Antibody mutations against a Cystobacterineae response regulator

The target was a response regulator from Cystobacterineae: MRVLVVSPHAASRALLSRFLDAEPDVEVSATGEPDDAFASIKENKPALVVVDLRRPDEDHPLFLGLLRKRHPSLPVISLVPGRLRIFDGRSERVREAHGDTAEALHHLMGSVLQATRDLLAQHLLRMLRPPVGRA

The starting antibody Fv, numbered sequentially along each chain, was: VH: QVQLVQSGAEVKKPGASVKVSCKASGYTSNNLAIHWVRQAPGQGLEWMGRISRFLPSAKYAPRLQDRVTMTRDTSTSTVYMELSSLRSEDTAVYYCARIPYSYKTDYWGQGTTVTVSS VL: DVVMTQSPLSLPVTLGQPASISCKSSQSFLNGDGNSDLHWFQQRPGQSPRRLIYKESNQASGVPDRFSGSGSGTDFTLKISRVEAEDVGVYYCMQSYDRHKTFGQGTRLEIK

All structures and binding effects are model predictions, and experiments might show something different.

The first mutant changed heavy-chain serine 57 to threonine and light-chain tyrosine 97 to leucine. The serine had touched target Glu58 and hydrogen-bonded to Asp59, while the tyrosine lay against target Ala10. The pair was predicted to bind better and became the current lead. Both replacements kept those contacts. Heavy-chain Lys59 gained a salt bridge to target Asp59 and light-chain Leu30 reached target Ala11, perhaps outweighing the hydrogen bonds lost between heavy-chain Ser102 and target Asp36.

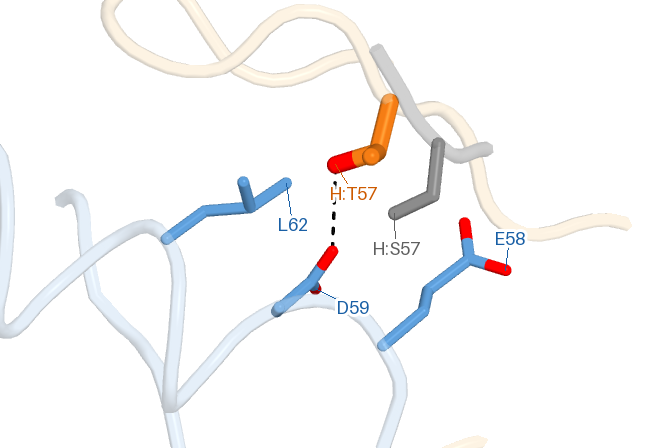
Heavy-chain serine 57 (gray) to threonine (orange), with target Glu58, Asp59 and Leu62 in blue. The close-ups each come from a single predicted structure, whose polar contacts are dashed; some don't hold up in repeat predictions, and the text doesn't count them.

Next came heavy-chain serine 52 to alanine and light-chain aspartate 37 to tyrosine. The serine had hydrogen-bonded to target Asp35, and the aspartate had formed a salt bridge with target Arg13. By the model, this mutant was far less likely to bind, and it was dropped. It could not be placed reliably on the target, plausibly because alanine lacks the hydroxyl and tyrosine the charge those bonds used.

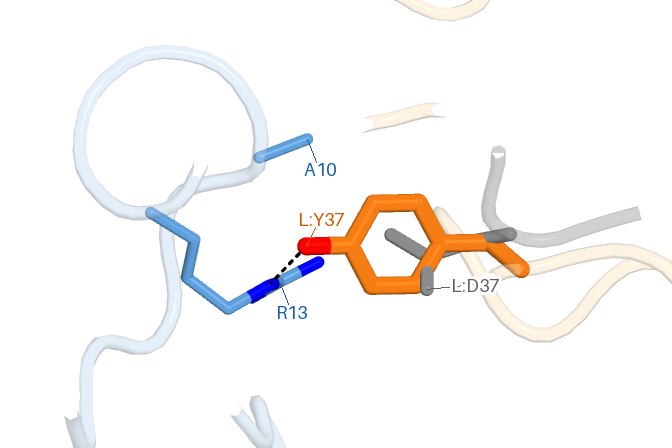
Light-chain aspartate 37 to tyrosine, near target Ala10 and Arg13.

Heavy-chain serine 102 to phenylalanine was paired with light-chain glycine 34 to arginine. The serine had only grazed target Asp36, and the glycine had no lasting contact. Predicted to bind more tightly, this mutant became the current lead. The phenyl ring lay across target Ser29, Thr31, Asp36 and Ser40, while the arginine found no partner. Extra buried surface was the likelier explanation, though neither mutation was tested alone.

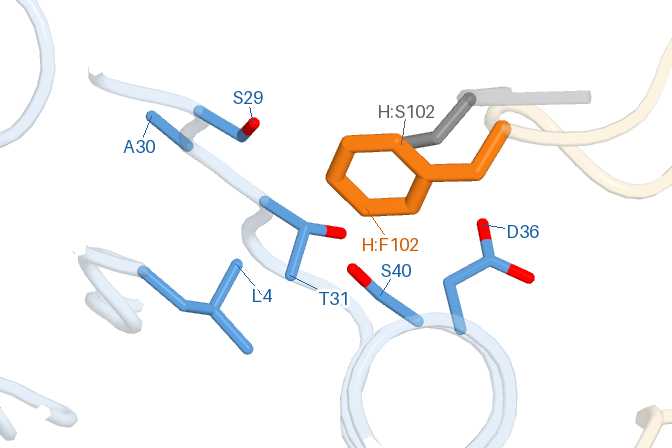
Heavy-chain serine 102 to phenylalanine, with target Ser29, Thr31, Asp36 and Ser40.

The heavy chain then took asparagine 31 to threonine and leucine 32 to tyrosine. Both old residues had brushed target Asp35 and Ala39, with the asparagine also near Lys42 and the leucine near Asp36. The mutations were predicted to be harmless but offered no gain, and were not kept. Tyrosine settled against Ala39 and threonine skimmed Asp35, apparently adding little.

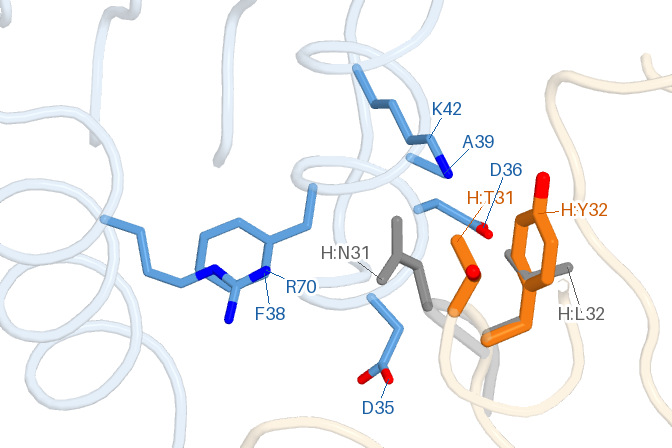
Heavy-chain asparagine 31 to threonine and leucine 32 to tyrosine, near target Asp35, Ala39 and Lys42.

Three heavy-chain mutations followed: asparagine 31 to tyrosine, leucine 55 to tryptophan and phenylalanine 102 to asparagine. Asparagine 31 had been peripheral, whereas the leucine had rested on target Pro34, Asp59 and Leu62, and the phenylalanine had covered the patch around target Thr31. The mutant was predicted to bind far worse and was discarded. Tyrosine reached target Arg70, but tryptophan lost Leu62, and the new asparagine traded the ring's packing for a hydrogen bond to the target Ala30 backbone. Heavy-chain Arg53 also lost its backbone bond to target Asp35. These losses probably exceeded the gains.

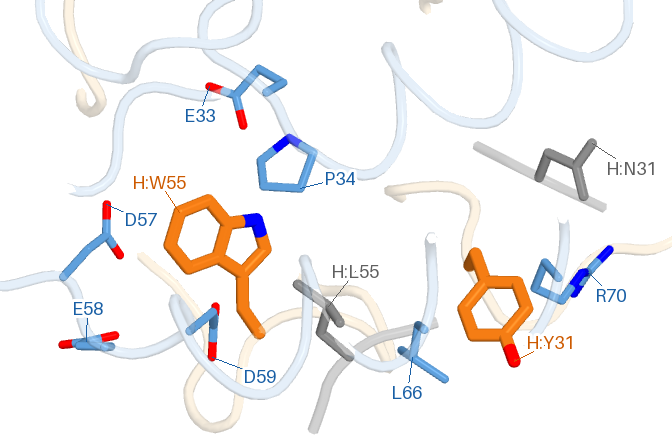
Heavy-chain leucine 55 to tryptophan and asparagine 31 to tyrosine, with target Pro34, Asp59 and Arg70.

Another heavy-chain mutant combined asparagine 31 to arginine, at the edge of the interface, with serine 52 to histidine, at the hydrogen bond to target Asp35. Much weaker binding was predicted, so the current lead stood. Arginine touched target Phe38 but put its positive charge beside Arg70. Histidine pressed on target Pro34 and Asp35 without the hydrogen bond, and neighbouring contacts to Asp35 fell away. Repulsion and crowding may both have contributed.

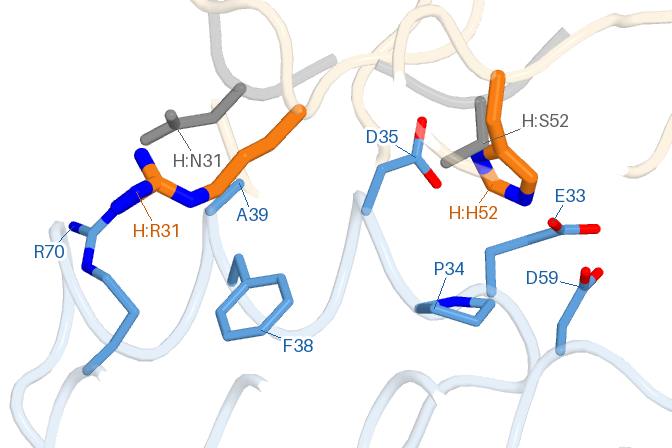
Heavy-chain asparagine 31 to arginine and serine 52 to histidine, with target Pro34, Asp35, Phe38 and Arg70.

Heavy-chain lysine 59 to aspartate came with heavy-chain tyrosine 103 to asparagine. The lysine had formed salt bridges with target Asp57 and Asp59. The tyrosine had touched target Ala39 and Glu43 and bonded to the Ala39 backbone. The combination was predicted to be very harmful and was set aside. No dependable complex emerged, possibly because an acid now faced two target acids and the tyrosine's packing was gone.

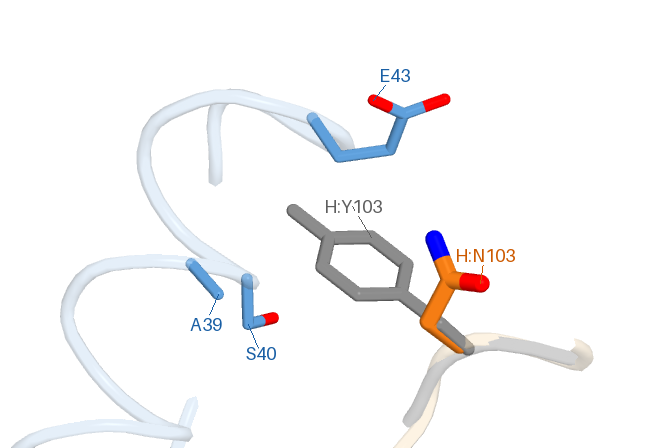
Heavy-chain tyrosine 103 to asparagine, overlaid on the earlier pose beside target Ala39, Ser40 and Glu43.

The next mutations were heavy-chain leucine 55 to arginine and light-chain lysine 55 to tryptophan. The leucine had sat among target Pro34, Asp59 and Leu62, and the lysine had hydrogen-bonded to the target Ala30 backbone. This mutant was much less likely to bind, by the model, and was not retained. Its position on the target was uncertain. Arginine may have been costly to bury in a largely hydrophobic spot, and tryptophan may have missed the backbone bond.

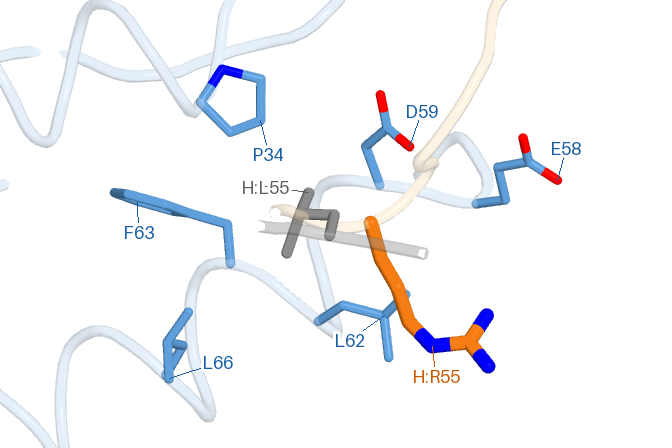
Heavy-chain leucine 55 to arginine, overlaid on the earlier pose among target Pro34, Asp59, Leu62 and Phe63.

Alanine 33 to aspartate and lysine 59 to asparagine were then made in the heavy chain. The alanine had nestled against target Asp35 and bonded to it through its backbone, while the lysine had paired with target Asp57 and Asp59. Binding was predicted to be far worse, leaving the current lead unchanged. There was no trustworthy structure, but adding a negative charge and removing a positive one probably suited this acidic surface poorly.

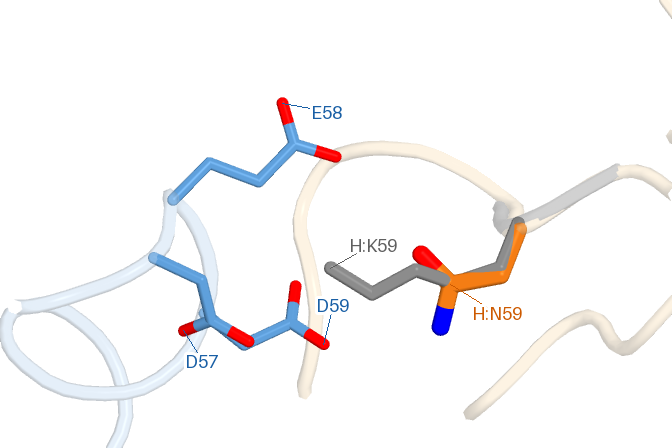
Heavy-chain lysine 59 to asparagine, overlaid on the earlier pose near target Asp57, Glu58 and Asp59.

Heavy-chain arginine 53 to valine was tried with heavy-chain tyrosine 101 to proline. Their backbones had bonded to target Asp35 and Asp36 respectively, and the tyrosine had also leaned on Glu33 and Asp36. The mutant was predicted to bind more weakly and was dropped. Valine preserved the Asp35 bond. Proline, which has no backbone NH to donate, still touched Asp36 but lost that bond and the Glu33 contact, making it the likelier cause.

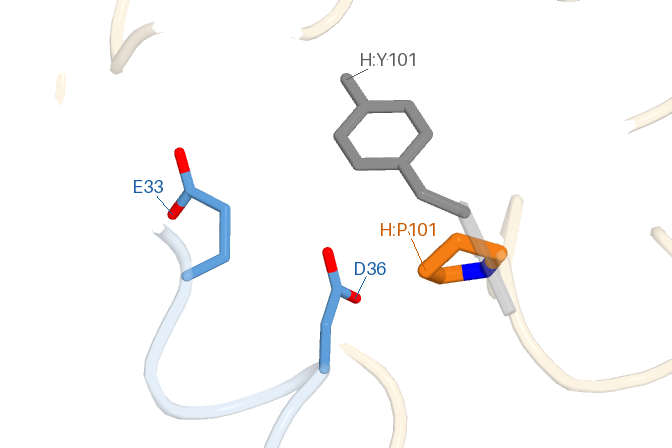
Heavy-chain tyrosine 101 to proline, with target Glu33 and Asp36.

Two heavy-chain mutations returned in a new pairing, leucine 55 to arginine and tyrosine 103 to asparagine. The leucine had contacted target Pro34, Asp59 and Leu62, and the tyrosine Ala39 and Glu43. Together they were predicted to be very harmful, and neither was kept. Without a reliable complex, lost packing at either site remained only a possible explanation.

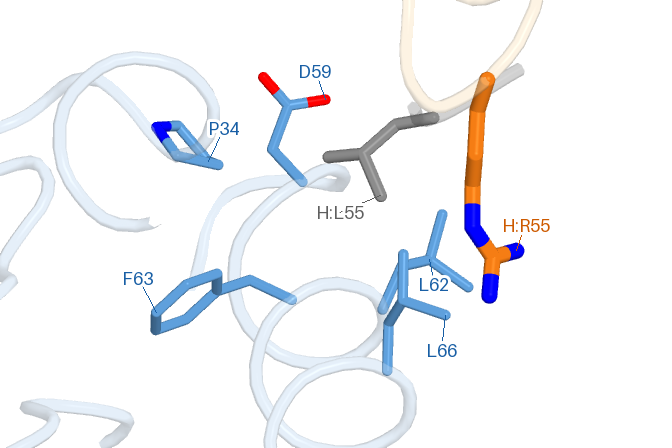
Heavy-chain leucine 55 to arginine, overlaid on the earlier pose with target Pro34, Leu62, Phe63 and Leu66.

The following heavy-chain mutant carried asparagine 31 to phenylalanine, phenylalanine 54 to tryptophan and phenylalanine 102 to tyrosine. Position 31 had made only glancing contacts, position 54 had touched target Asp35, Phe38, Leu66 and Arg70, and position 102 had covered the target Thr31 patch. It was predicted to bind worse, and the current lead stayed. The new phenylalanine met target Phe38, Ala39 and Lys42, and tyrosine added a bond to the Ala30 backbone. However, tryptophan lost Asp35 and Leu66, heavy-chain Lys59 lost target Asp57, and heavy-chain Tyr101 lost target Glu33 and its bond to Asp36. The added bulk may have shifted the antibody.

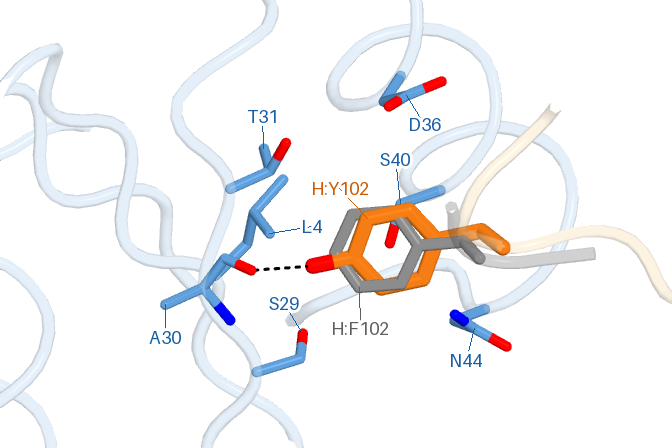
Heavy-chain phenylalanine 102 to tyrosine, with target Ser29, Ala30, Thr31, Asp36 and Ser40.

Serine 29 to aspartate, asparagine 30 to aspartate and phenylalanine 54 to isoleucine came next, all in the heavy chain. Only the phenylalanine had made steady contact, spanning target Asp35, Phe38, Leu66 and Arg70. The set was predicted to be helpful and became the current lead. Isoleucine fitted against target Pro34, Asp35 and Phe38, while heavy-chain Asp29 brushed target Lys42 and heavy-chain Asp30 stayed free. A closer fit, attraction to Lys42, or both could have been responsible.

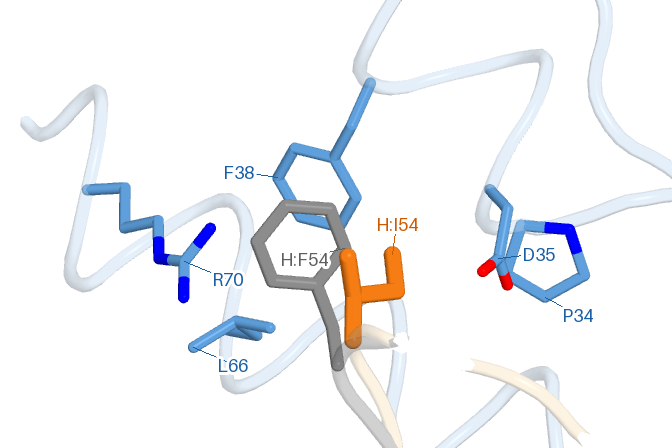
Heavy-chain phenylalanine 54 to isoleucine, with target Pro34, Asp35, Phe38, Leu66 and Arg70.

Heavy-chain isoleucine 54 to leucine was combined with light-chain aspartate 98 to glutamine. The isoleucine had contacted target Pro34, Asp35 and Phe38, and the aspartate had skimmed target Pro8, His9 and Ala10. This mutant was predicted to bind far more weakly and was discarded. Leucine kept only Phe38, glutamine had no steady partner, and heavy-chain Lys59 lost target Asp57, although heavy-chain Asn31 and Thr57 gained contacts. Isoleucine's branch near the backbone may have fitted better, but its effect was not isolated.

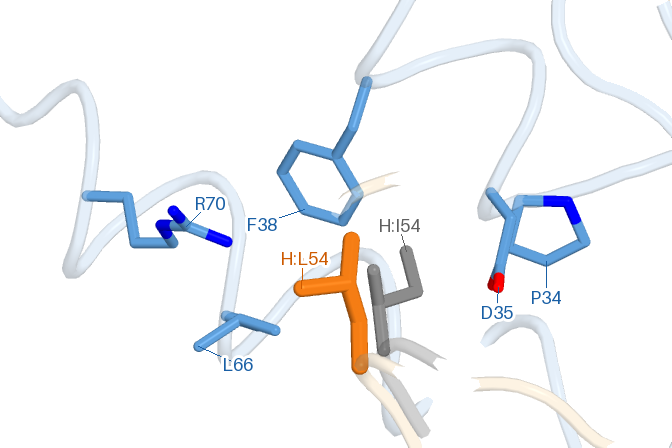
Heavy-chain isoleucine 54 to leucine, beside target Pro34, Asp35 and Phe38.

Heavy-chain tyrosine 103 to leucine was made with light-chain arginine 99 to leucine. In the current lead the tyrosine hydrogen-bonded to target Glu43, and the arginine had no stable contact. Predicted binding was about the same, so the pair was not adopted. The heavy-chain leucine rested on Glu43 and the light-chain leucine on target Pro8 and Gly32, perhaps offsetting the lost bond.

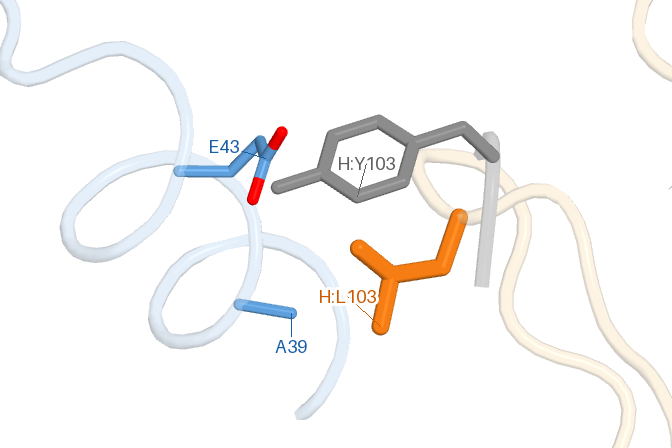
Heavy-chain tyrosine 103 to leucine, with the old antibody overlaid on the new pose near target Ala39 and Glu43.

The best design was predicted to bind far better than the start. It carried heavy-chain Asp29, Asp30, Ile54, Thr57 and Phe102, with light-chain Arg34 and Leu97: VH: QVQLVQSGAEVKKPGASVKVSCKASGYTDDNLAIHWVRQAPGQGLEWMGRISRILPTAKYAPRLQDRVTMTRDTSTSTVYMELSSLRSEDTAVYYCARIPYFYKTDYWGQGTTVTVSS VL: DVVMTQSPLSLPVTLGQPASISCKSSQSFLNGDRNSDLHWFQQRPGQSPRRLIYKESNQASGVPDRFSGSGSGTDFTLKISRVEAEDVGVYYCMQSLDRHKTFGQGTRLEIK

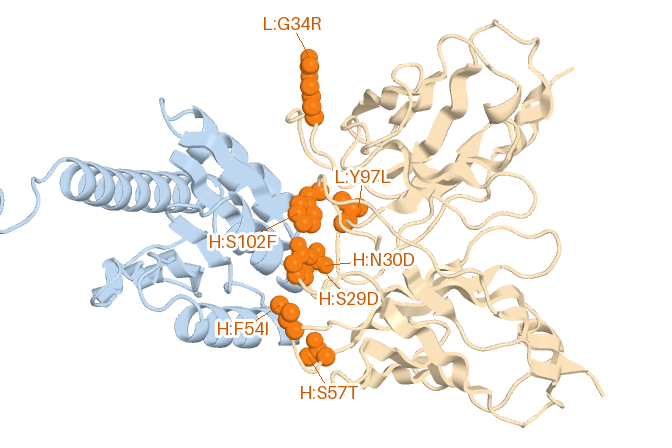
The final complex, with the target pale blue, the antibody pale orange and side chains that differ from the start as orange spheres.

The predictions favored meeting this target's acids with positive charges and hydrogen-bond donors. Heavy-chain Arg50, Lys59 and Lys104 and light-chain Lys101 between them paired with target Glu33, Glu43, Asp57 and Asp59, while light-chain Asp37 answered target Arg13. Small heavy-chain residues, Ala33 and Ser52, held target Asp35, and the backbone of heavy-chain Tyr101 held target Asp36. Around these, the favored packing came from heavy-chain isoleucine at 54, leucine at 55 and phenylalanine at 102, plus light-chain leucine at 97, with tyrosine or leucine tolerated at heavy-chain 103.

In the heavy chain, the predictions argued against large residues at 31, acid at 33, replacing Ser52 or Lys59, leucine or tryptophan at 54, arginine or tryptophan at 55, proline at 101, and asparagine at 102 or 103. Every mutant combined mutations, so these single-position preferences remained inferences.